# Design review: a minibinder for a Roadblock/LAMTOR2 domain-containing protein

Target, a Roadblock/LAMTOR2 domain-containing protein or one domain of it: MQETLDALREIPHVISVEFLDKENNNTGLSFQQLSALLNKKSRLTLIGNEGCAVFFENKSSIFLVRTEANVNLGAIDLLIDSLKKRA

Starting minibinder, 93 residues: PPSLSFFEMIQAALLHKQGRLAPSQVTPIPPPSASSAAAARRYRRTLRRNDELARRRGERAVVLRIVVRDAGGGGDDDDDAAGTSAYLLRLPQ

Modelled complex:
């Protein structure tokens, strides 16, 4: 897991990769609001004019990848998918 | 001149998911196939019209694309089939 998170941070245009739990809500949303946003899906990608937010769930934890708009989302998706295989 | 901050993007998604945006505030757009100059021109024209309408009404015009991936459903071989939606939103200031 840690190797994959480090790889995500190295993708060009990725701003941050954050672990979100009940104690960490630097998004301005509670963990309950984040869980409702995902609505039991494994991944939610929000794409705006100035950047992207990729939320994904792994082993009951929620992770957030913040990016600039010109990031390679496919590369991000591939790395997240590799986490599922390594469970 | 819409600059969608990180928090505004999250809040827009939450409002949309909760059904709190009026139909007039939401313009669905097809996901771009990304292969055509004509499609790119149509998309840019739609953005400009949405910006103009928002300025006339004192609203913020933003673009939000929402991609959802299921963990256990069939048909997750294709990201486009996984539930891609795109919207032009007009939000109150």
């Amino acid at each position: 897991m840690q190797e994959t998170l480090d790889a995500l941070r190295e993708i060009p245009h990725v701003i941050s990769v954050e672990f979100l739990d009940k104690e960490n809500n630097n998004t301005g949303l509670s963990f309950q609001q984040l869980s409702a946003l995902l609505n039991k899906k494994s991944r939610l990608t929000l794409i705006g004019n100035e950047g992207c937010a990729v939320f994904f769930e792994n082993k009951s934890s929620i992770f957030l990848v913040r990016t600039e708009a010109n990031v390679n989302l496919g590369a991000i998706d591939l790395l997240i998918d590799s986490l599922k295989k390594r469970a | 001149p819409p600059s969608l901050s990180f928090f505004e993007m999250i809040q827009a998604a939450l409002l949309h998911k909760q059904g709190r945006l009026a139909p007039s505030q939401v313009t669905p757009i097809p996901p771009p196939s990304a292969s055509s100059a004509a499609a790119a021109r149509r998309y840019r024209r739609t953005l400009r019209r949405n910006d103009e309408l928002a300025r006339r009404r004192g609203e913020r015009a933003v673009v939000l694309r929402i991609v959802v991936r299921d963990a256990g459903g069939g048909g997750d071989d294709d990201d486009d089939a996984a539930g891609t939606s795109a919207y032009l939103l007009r939000l109150p200031q």

The site centres on the target's β-sheet. In the starting design, the binder's first helix lays Phe6, Met9, Ile10 and Ala13 over a hydrophobic surface that includes target Leu29, Leu46, Ala53, Phe55 and Leu64. The binder's second strand and the loop after it pair with the target strand running from Ser42 to Ile47. Charged target residues line the rim, among them Lys41, Arg43, Glu50, Asp77 and Asp81.

All structures here are computed, and every change in binding is a prediction rather than a measurement. Each variant is built on the current lead, initially the starting design, and compared with it.

## The amino terminus, first helix and acidic rim

Ser3Arg is predicted to be neutral. In the binder's opening loop, serine only grazes target Glu50, whereas arginine rests against it and forms a salt bridge. Binder Arg69 meanwhile loses its bridge to target Asp77, so the gain and loss may cancel.

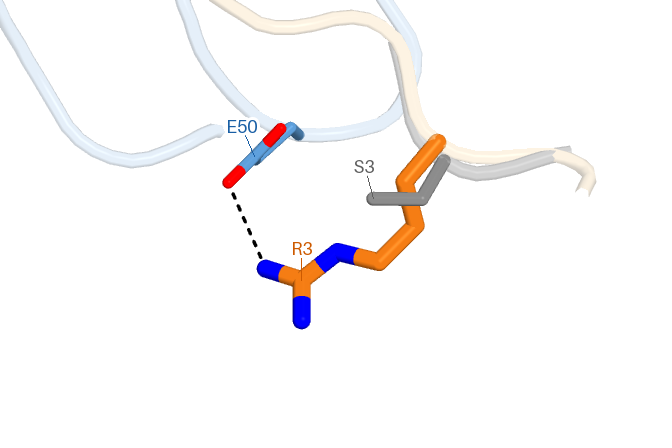
Ser3Arg beside target Glu50, with the old side chain in gray, the new one in orange and the target residue in blue. In every panel, a dashed line is a polar contact in that particular model; the text follows the consensus of the predictions, so the two can differ.

Phe6Ile leaves predicted binding about level. The first-helix phenylalanine lies against target Ala53, Leu64 and Arg66, while the smaller isoleucine only brushes Ala53, Arg66 and Thr67. Binder Met9 also trades target Leu46 for Gly48. The contacts do not explain why looser packing is tolerated.

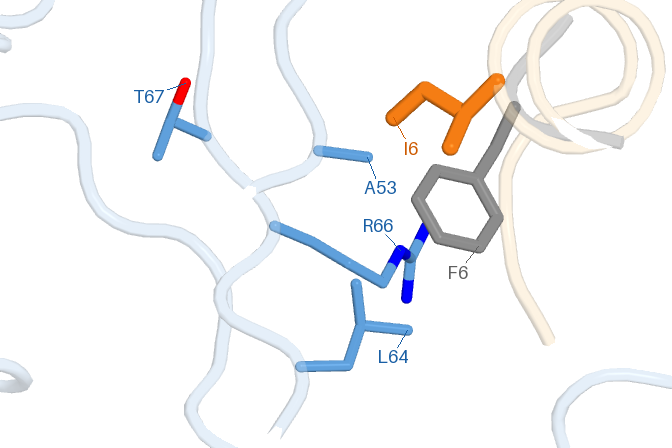
Phe6Ile with target Ala53, Leu64, Arg66 and Thr67.

The pair Pro2His/Arg69Trp is neutral by the score. Binder position 2 gives up a faint contact with target Asn49. At loop position 69, tryptophan loses the salt bridges to target Asp77 and Asp81 but keeps the backbone pairing with Ser42 and Arg43. It also removes a positive charge beside target Arg43, which may compensate.

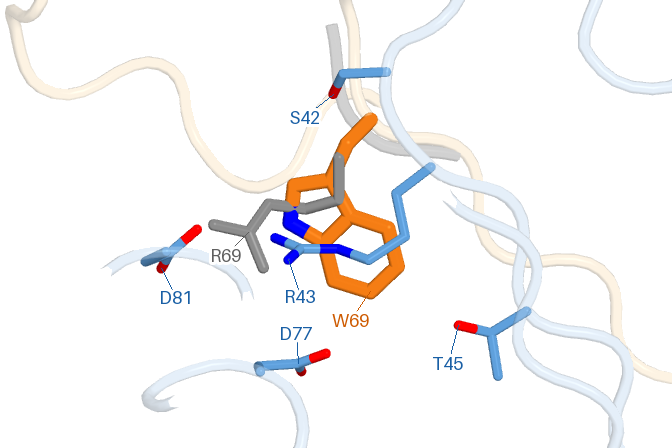
Arg69Trp with target Ser42, Arg43, Thr45, Asp77 and Asp81.

Asp79Arg makes no appreciable difference to predicted binding. Neither residue holds a lasting target contact from this acidic binder loop, which probably explains why the charge can be reversed.

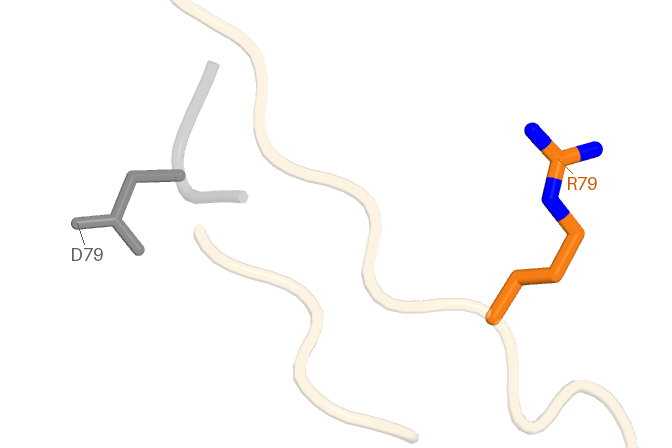
Asp79Arg, with the old binder superposed on the new pose and no target residue near enough to draw.

## The paired strand and its surroundings

For Val63Leu, the prediction is neutral. Valine in the binder's second strand sits against target Asn49, and leucine skims Ile47, Gly48 and Asn49. The extra carbon apparently finds no pocket to fill.

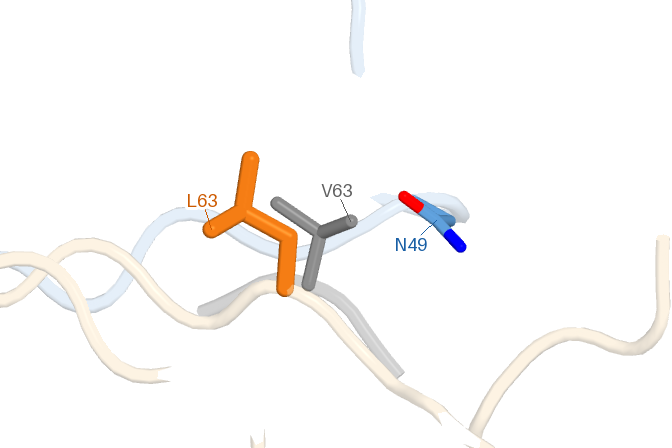
Val63Leu beside target Asn49.

Arg65Pro/Asp70Leu is predicted to be deleterious. In the current lead, binder Arg65 makes a backbone hydrogen bond with target Ile47, and binder Asp70 forms a salt bridge with target Lys41. The variant cannot be placed reliably on the target. Proline lacks an amide hydrogen and fits strands poorly, while leucine cannot form a salt bridge, so either edit could be responsible.

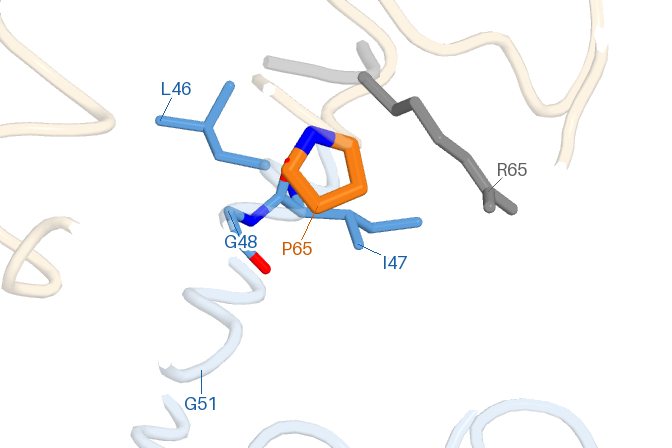
Arg65Pro, with the variant superposed on the earlier pose, near target Leu46, Ile47, Gly48 and Gly51.

Met9Gln/Leu64Trp is inferior by the score. Binder Met9 nestles against target Leu46, Ile47, Cys52 and Ala53, while binder Leu64 lightly meets Leu46 and Ile47. The variant's pose is too uncertain to give new contacts. A polar amide on a hydrophobic surface and a bulky ring beside the paired strand are both plausible liabilities, but their effects cannot be separated.

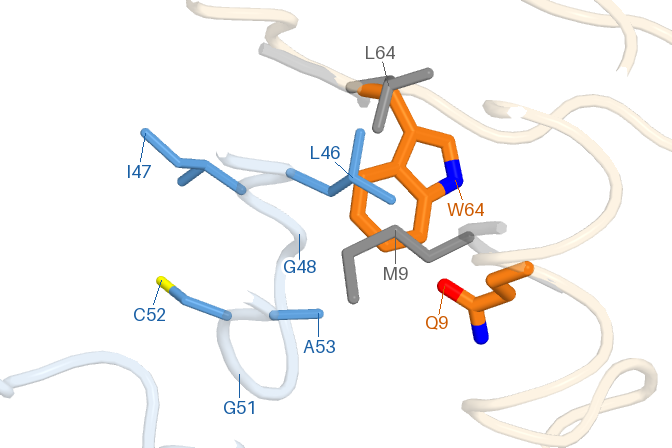
Met9Gln/Leu64Trp with target Leu46, Ile47, Gly48, Gly51, Cys52 and Ala53.

Arg69Gln comes out neutral in the prediction. Glutamine preserves the backbone bonds to target Ser42 and Arg43 and replaces a like-charge approach to Arg43 with a hydrogen bond, but loses the bridges to target Asp77 and Asp81. Together with the tryptophan variant, this suggests that the backbone at position 69 matters more than its side chain in this pose.

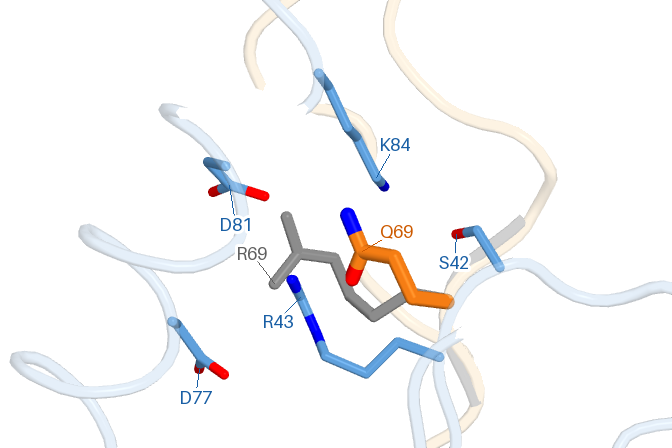
Arg69Gln with target Ser42, Arg43, Asp77, Asp81 and Lys84.

With Ser3Lys, computed binding is essentially unchanged. Lysine makes only glancing contact with target Glu50, as serine does, and binder Met9 picks up target Gly51. Neither positive residue tried at position 3 offers an advantage, and the starting design remains the current lead.

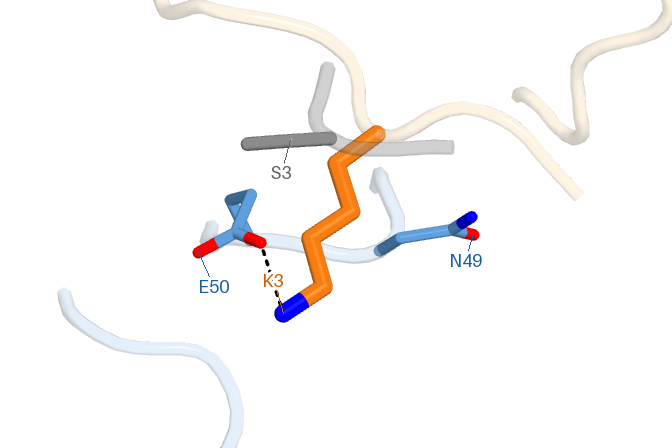
Ser3Lys near target Asn49 and Glu50.

Ile66Thr is predicted to be beneficial and becomes the current lead. Isoleucine in the second strand leans on target Leu46, whereas threonine sits loosely by Ser42, Arg43 and Leu44 in a shifted pose. Binder Val63 takes over from Arg65 in pairing with and packing against target Ile47. Binder Val62 now covers target Leu46, and binder Met9 leaves target Cys52.

In effect, the strand slides by two residues. Threonine keeps the β-branched shape that suits a strand, and its hydroxyl may favor the move away from a hydrophobic neighbour. The benefit probably comes from this new register, since threonine's own contacts are light.

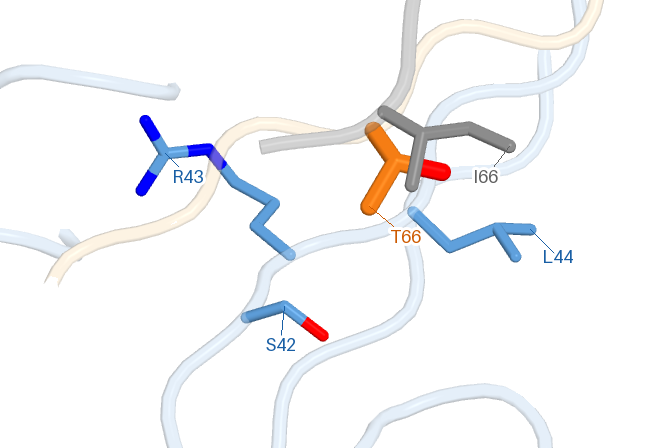
Ile66Thr, with the old binder superposed on the new pose, beside target Ser42, Arg43 and Leu44.

By the score, Arg65Pro/Gly72Asp is far inferior. Binder Arg65 now pairs its backbone with target Thr45, while loop residue Gly72 has no persistent partner. No dependable pose emerges for the variant. Disrupted strand pairing is the likeliest cause, as both variants containing Pro65 lose ground, although proline is never tested alone.

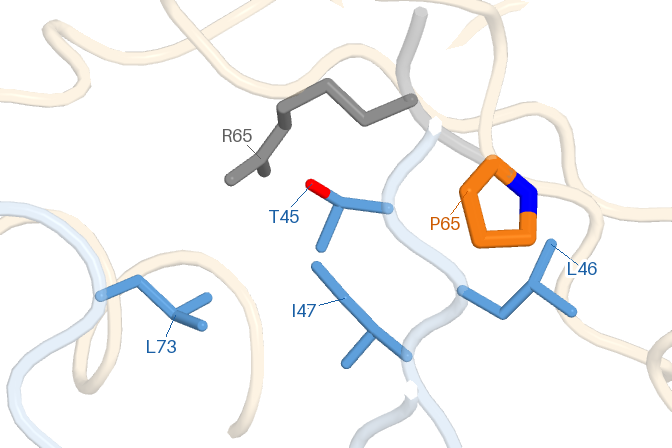
Arg65Pro with target Thr45, Leu46, Ile47 and Leu73.

## The helices and the end of the strand

Arg55Gln is predicted to be neutral. This position in the binder's second helix makes no stable target contact with either side chain, so there appears to be little to lose by removing its charge.

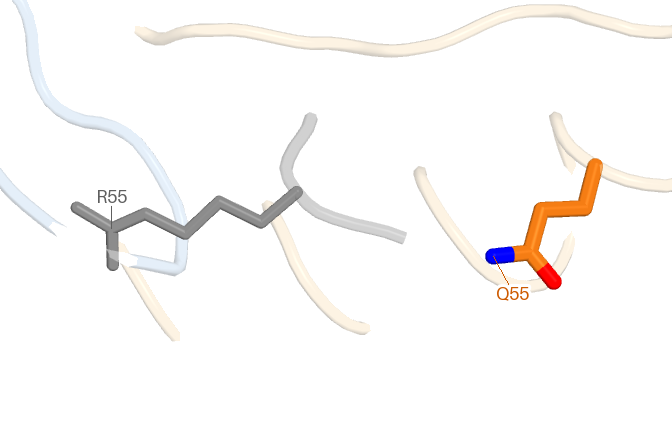
Arg55Gln, with the old binder superposed on the new pose and no target residue within drawing range.

Ile10Val ranks about level with the current lead. The shorter first-helix side chain lets go of target Thr27 but retains Leu29 and Phe55. Binder Phe6 also reaches target Phe55, and binder Arg44 gains a hydrogen bond to the backbone of target Ala69. Keeping the hydrophobic contacts seems to be enough at position 10.

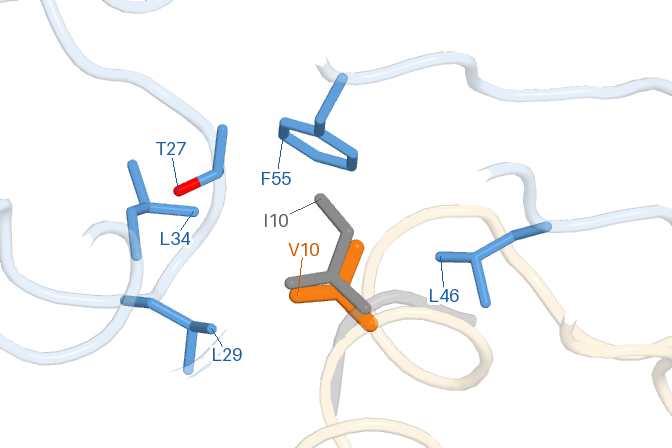
Ile10Val with target Thr27, Leu29, Leu34, Leu46 and Phe55.

Val68Asp is superior by the score and is carried forward. At the end of the second strand, valine hardly engages target Lys41 and Ser42, whereas aspartate forms a salt bridge with Lys41. Neighbouring binder Arg69 gains packing and backbone pairing with target Lys40, plus a hydrogen bond to the backbone of target Leu38. A carboxylate suits this lysine-bearing loop and may help anchor the end of the strand.

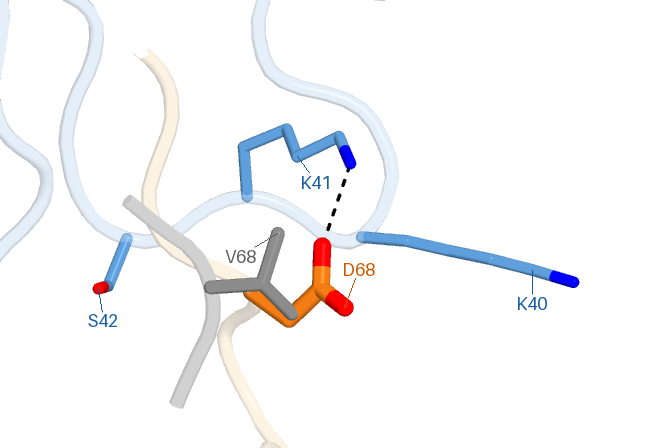
Val68Asp with target Lys40, Lys41 and Ser42.

Together, Glu52Arg/Asp77Gly are predicted to be beneficial, and both join the current lead. Binder positions 52, in the second helix, and 77, in the acidic loop, lack steady target contacts before and after. The only gain is a hydrogen bond from binder Ser3 to target Glu50, which does not readily explain the result. Reduced negative charge might ease the approach to the target's acidic patches, but neither edit can be credited individually.

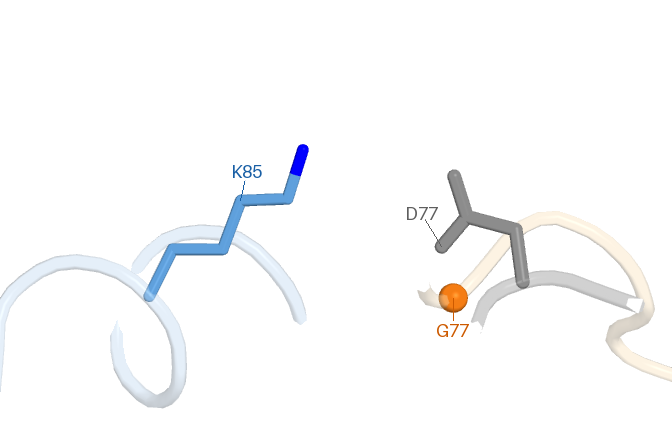
The binder's Asp77Gly edit near target Lys85.

Asp51Ala is predicted to be strongly beneficial and gives the next current lead. Aspartate in the second helix touches and hydrogen-bonds to target Asn49, while alanine only brushes Ile47 and Asn49. The gains appear further along that helix, where binder Arg44 gives up its bond to the target Ala69 backbone, settles against target Leu73 and Gly74, and forms a salt bridge with target Asp77. Binder Met9 and Tyr43 lose their packing with target Leu46 and Ile47, respectively.

Alanine favors helices and avoids the cost of partly burying a carboxylate. Either property could help the helix seat better, outweighing the lost hydrogen bond.

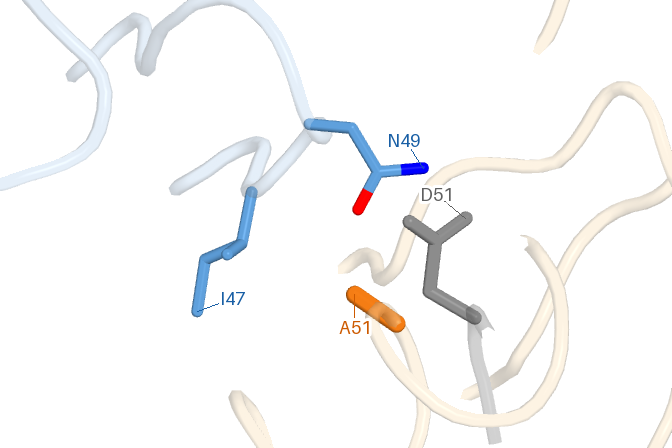
Asp51Ala, with the old binder superposed on the new pose, beside target Ile47 and Asn49.

Phe7Ala has a neutral predicted effect. Removing this first-helix ring ends its contact with target Thr27. Adjacent binder Phe6 leaves target Leu64 and gains Ile15, Gly51 and Cys52, a rearrangement that may make up for the loss. The edit is not kept.

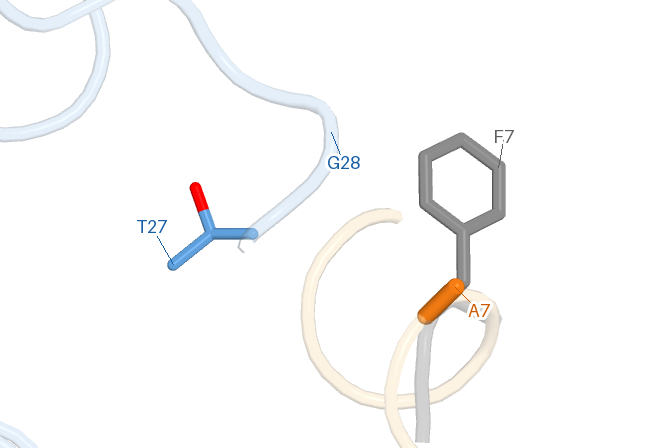
Phe7Ala near target Thr27 and Gly28.

Lys17Phe is neither superior nor inferior by the score, so lysine stays. From the first helix, both side chains rest on target Leu37, and phenylalanine also reaches Leu44. The aliphatic part of lysine may already supply the useful packing here.

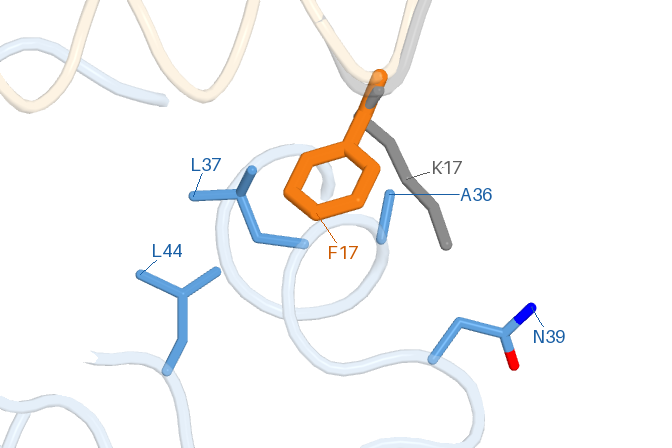
Lys17Phe with target Ala36, Leu37, Asn39 and Leu44.

## The interface as a whole

The best design in the series carries Asp51Ala/Glu52Arg/Ile66Thr/Val68Asp/Asp77Gly. It is far superior to the start by the score, and its interface is modelled with confidence.

Its sequence: PPSLSFFEMIQAALLHKQGRLAPSQVTPIPPPSASSAAAARRYRRTLRRNARLARRRGERAVVLRTVDRDAGGGGDGDDDAAGTSAYLLRLPQ

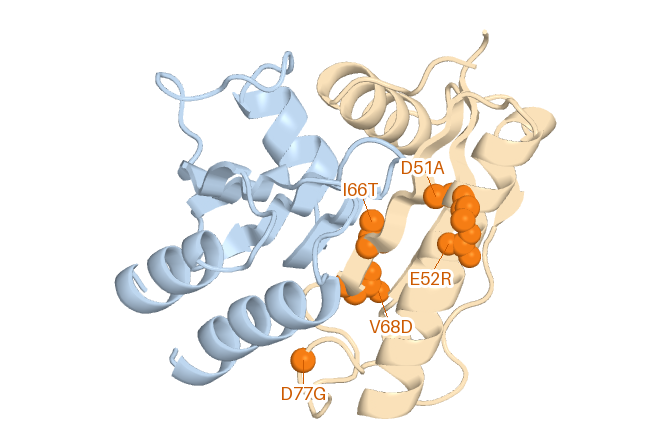
The final complex, with the target in pale blue, the binder in pale orange and side chains that differ from the start as orange spheres.

The predictions favor an unbroken binder strand along the target's sheet, with backbone bonds from binder Val63 to target Ile47, Arg65 to Thr45, Val67 to Ser42 and Arg43, and Arg69 to Lys40. Hydrophobic binder residues at 62 and 64 cover target Leu46 and its neighbours. Threonine is preferred to isoleucine at 66, and aspartate to valine at 68, facing target Lys41.

On the first helix, binder Phe6, Ile10 and Leu14 supply nonpolar packing, though smaller hydrophobic residues are tolerated at 6, 7 and 10. On the second, the predictions strongly favor alanine over aspartate at 51. In that arrangement, binder Leu47 lies against target Ile47, binder Arg44 and Arg48 meet target Leu73, and Arg44 provides a positive partner for target Asp77.

The main thing to avoid appears to be proline in the paired strand. A polar residue at binder position 9 combined with a bulky one at 64 is also disfavored. Added positive charge at 3 or 79 and an aromatic ring at 17 bring no predicted gain in binding.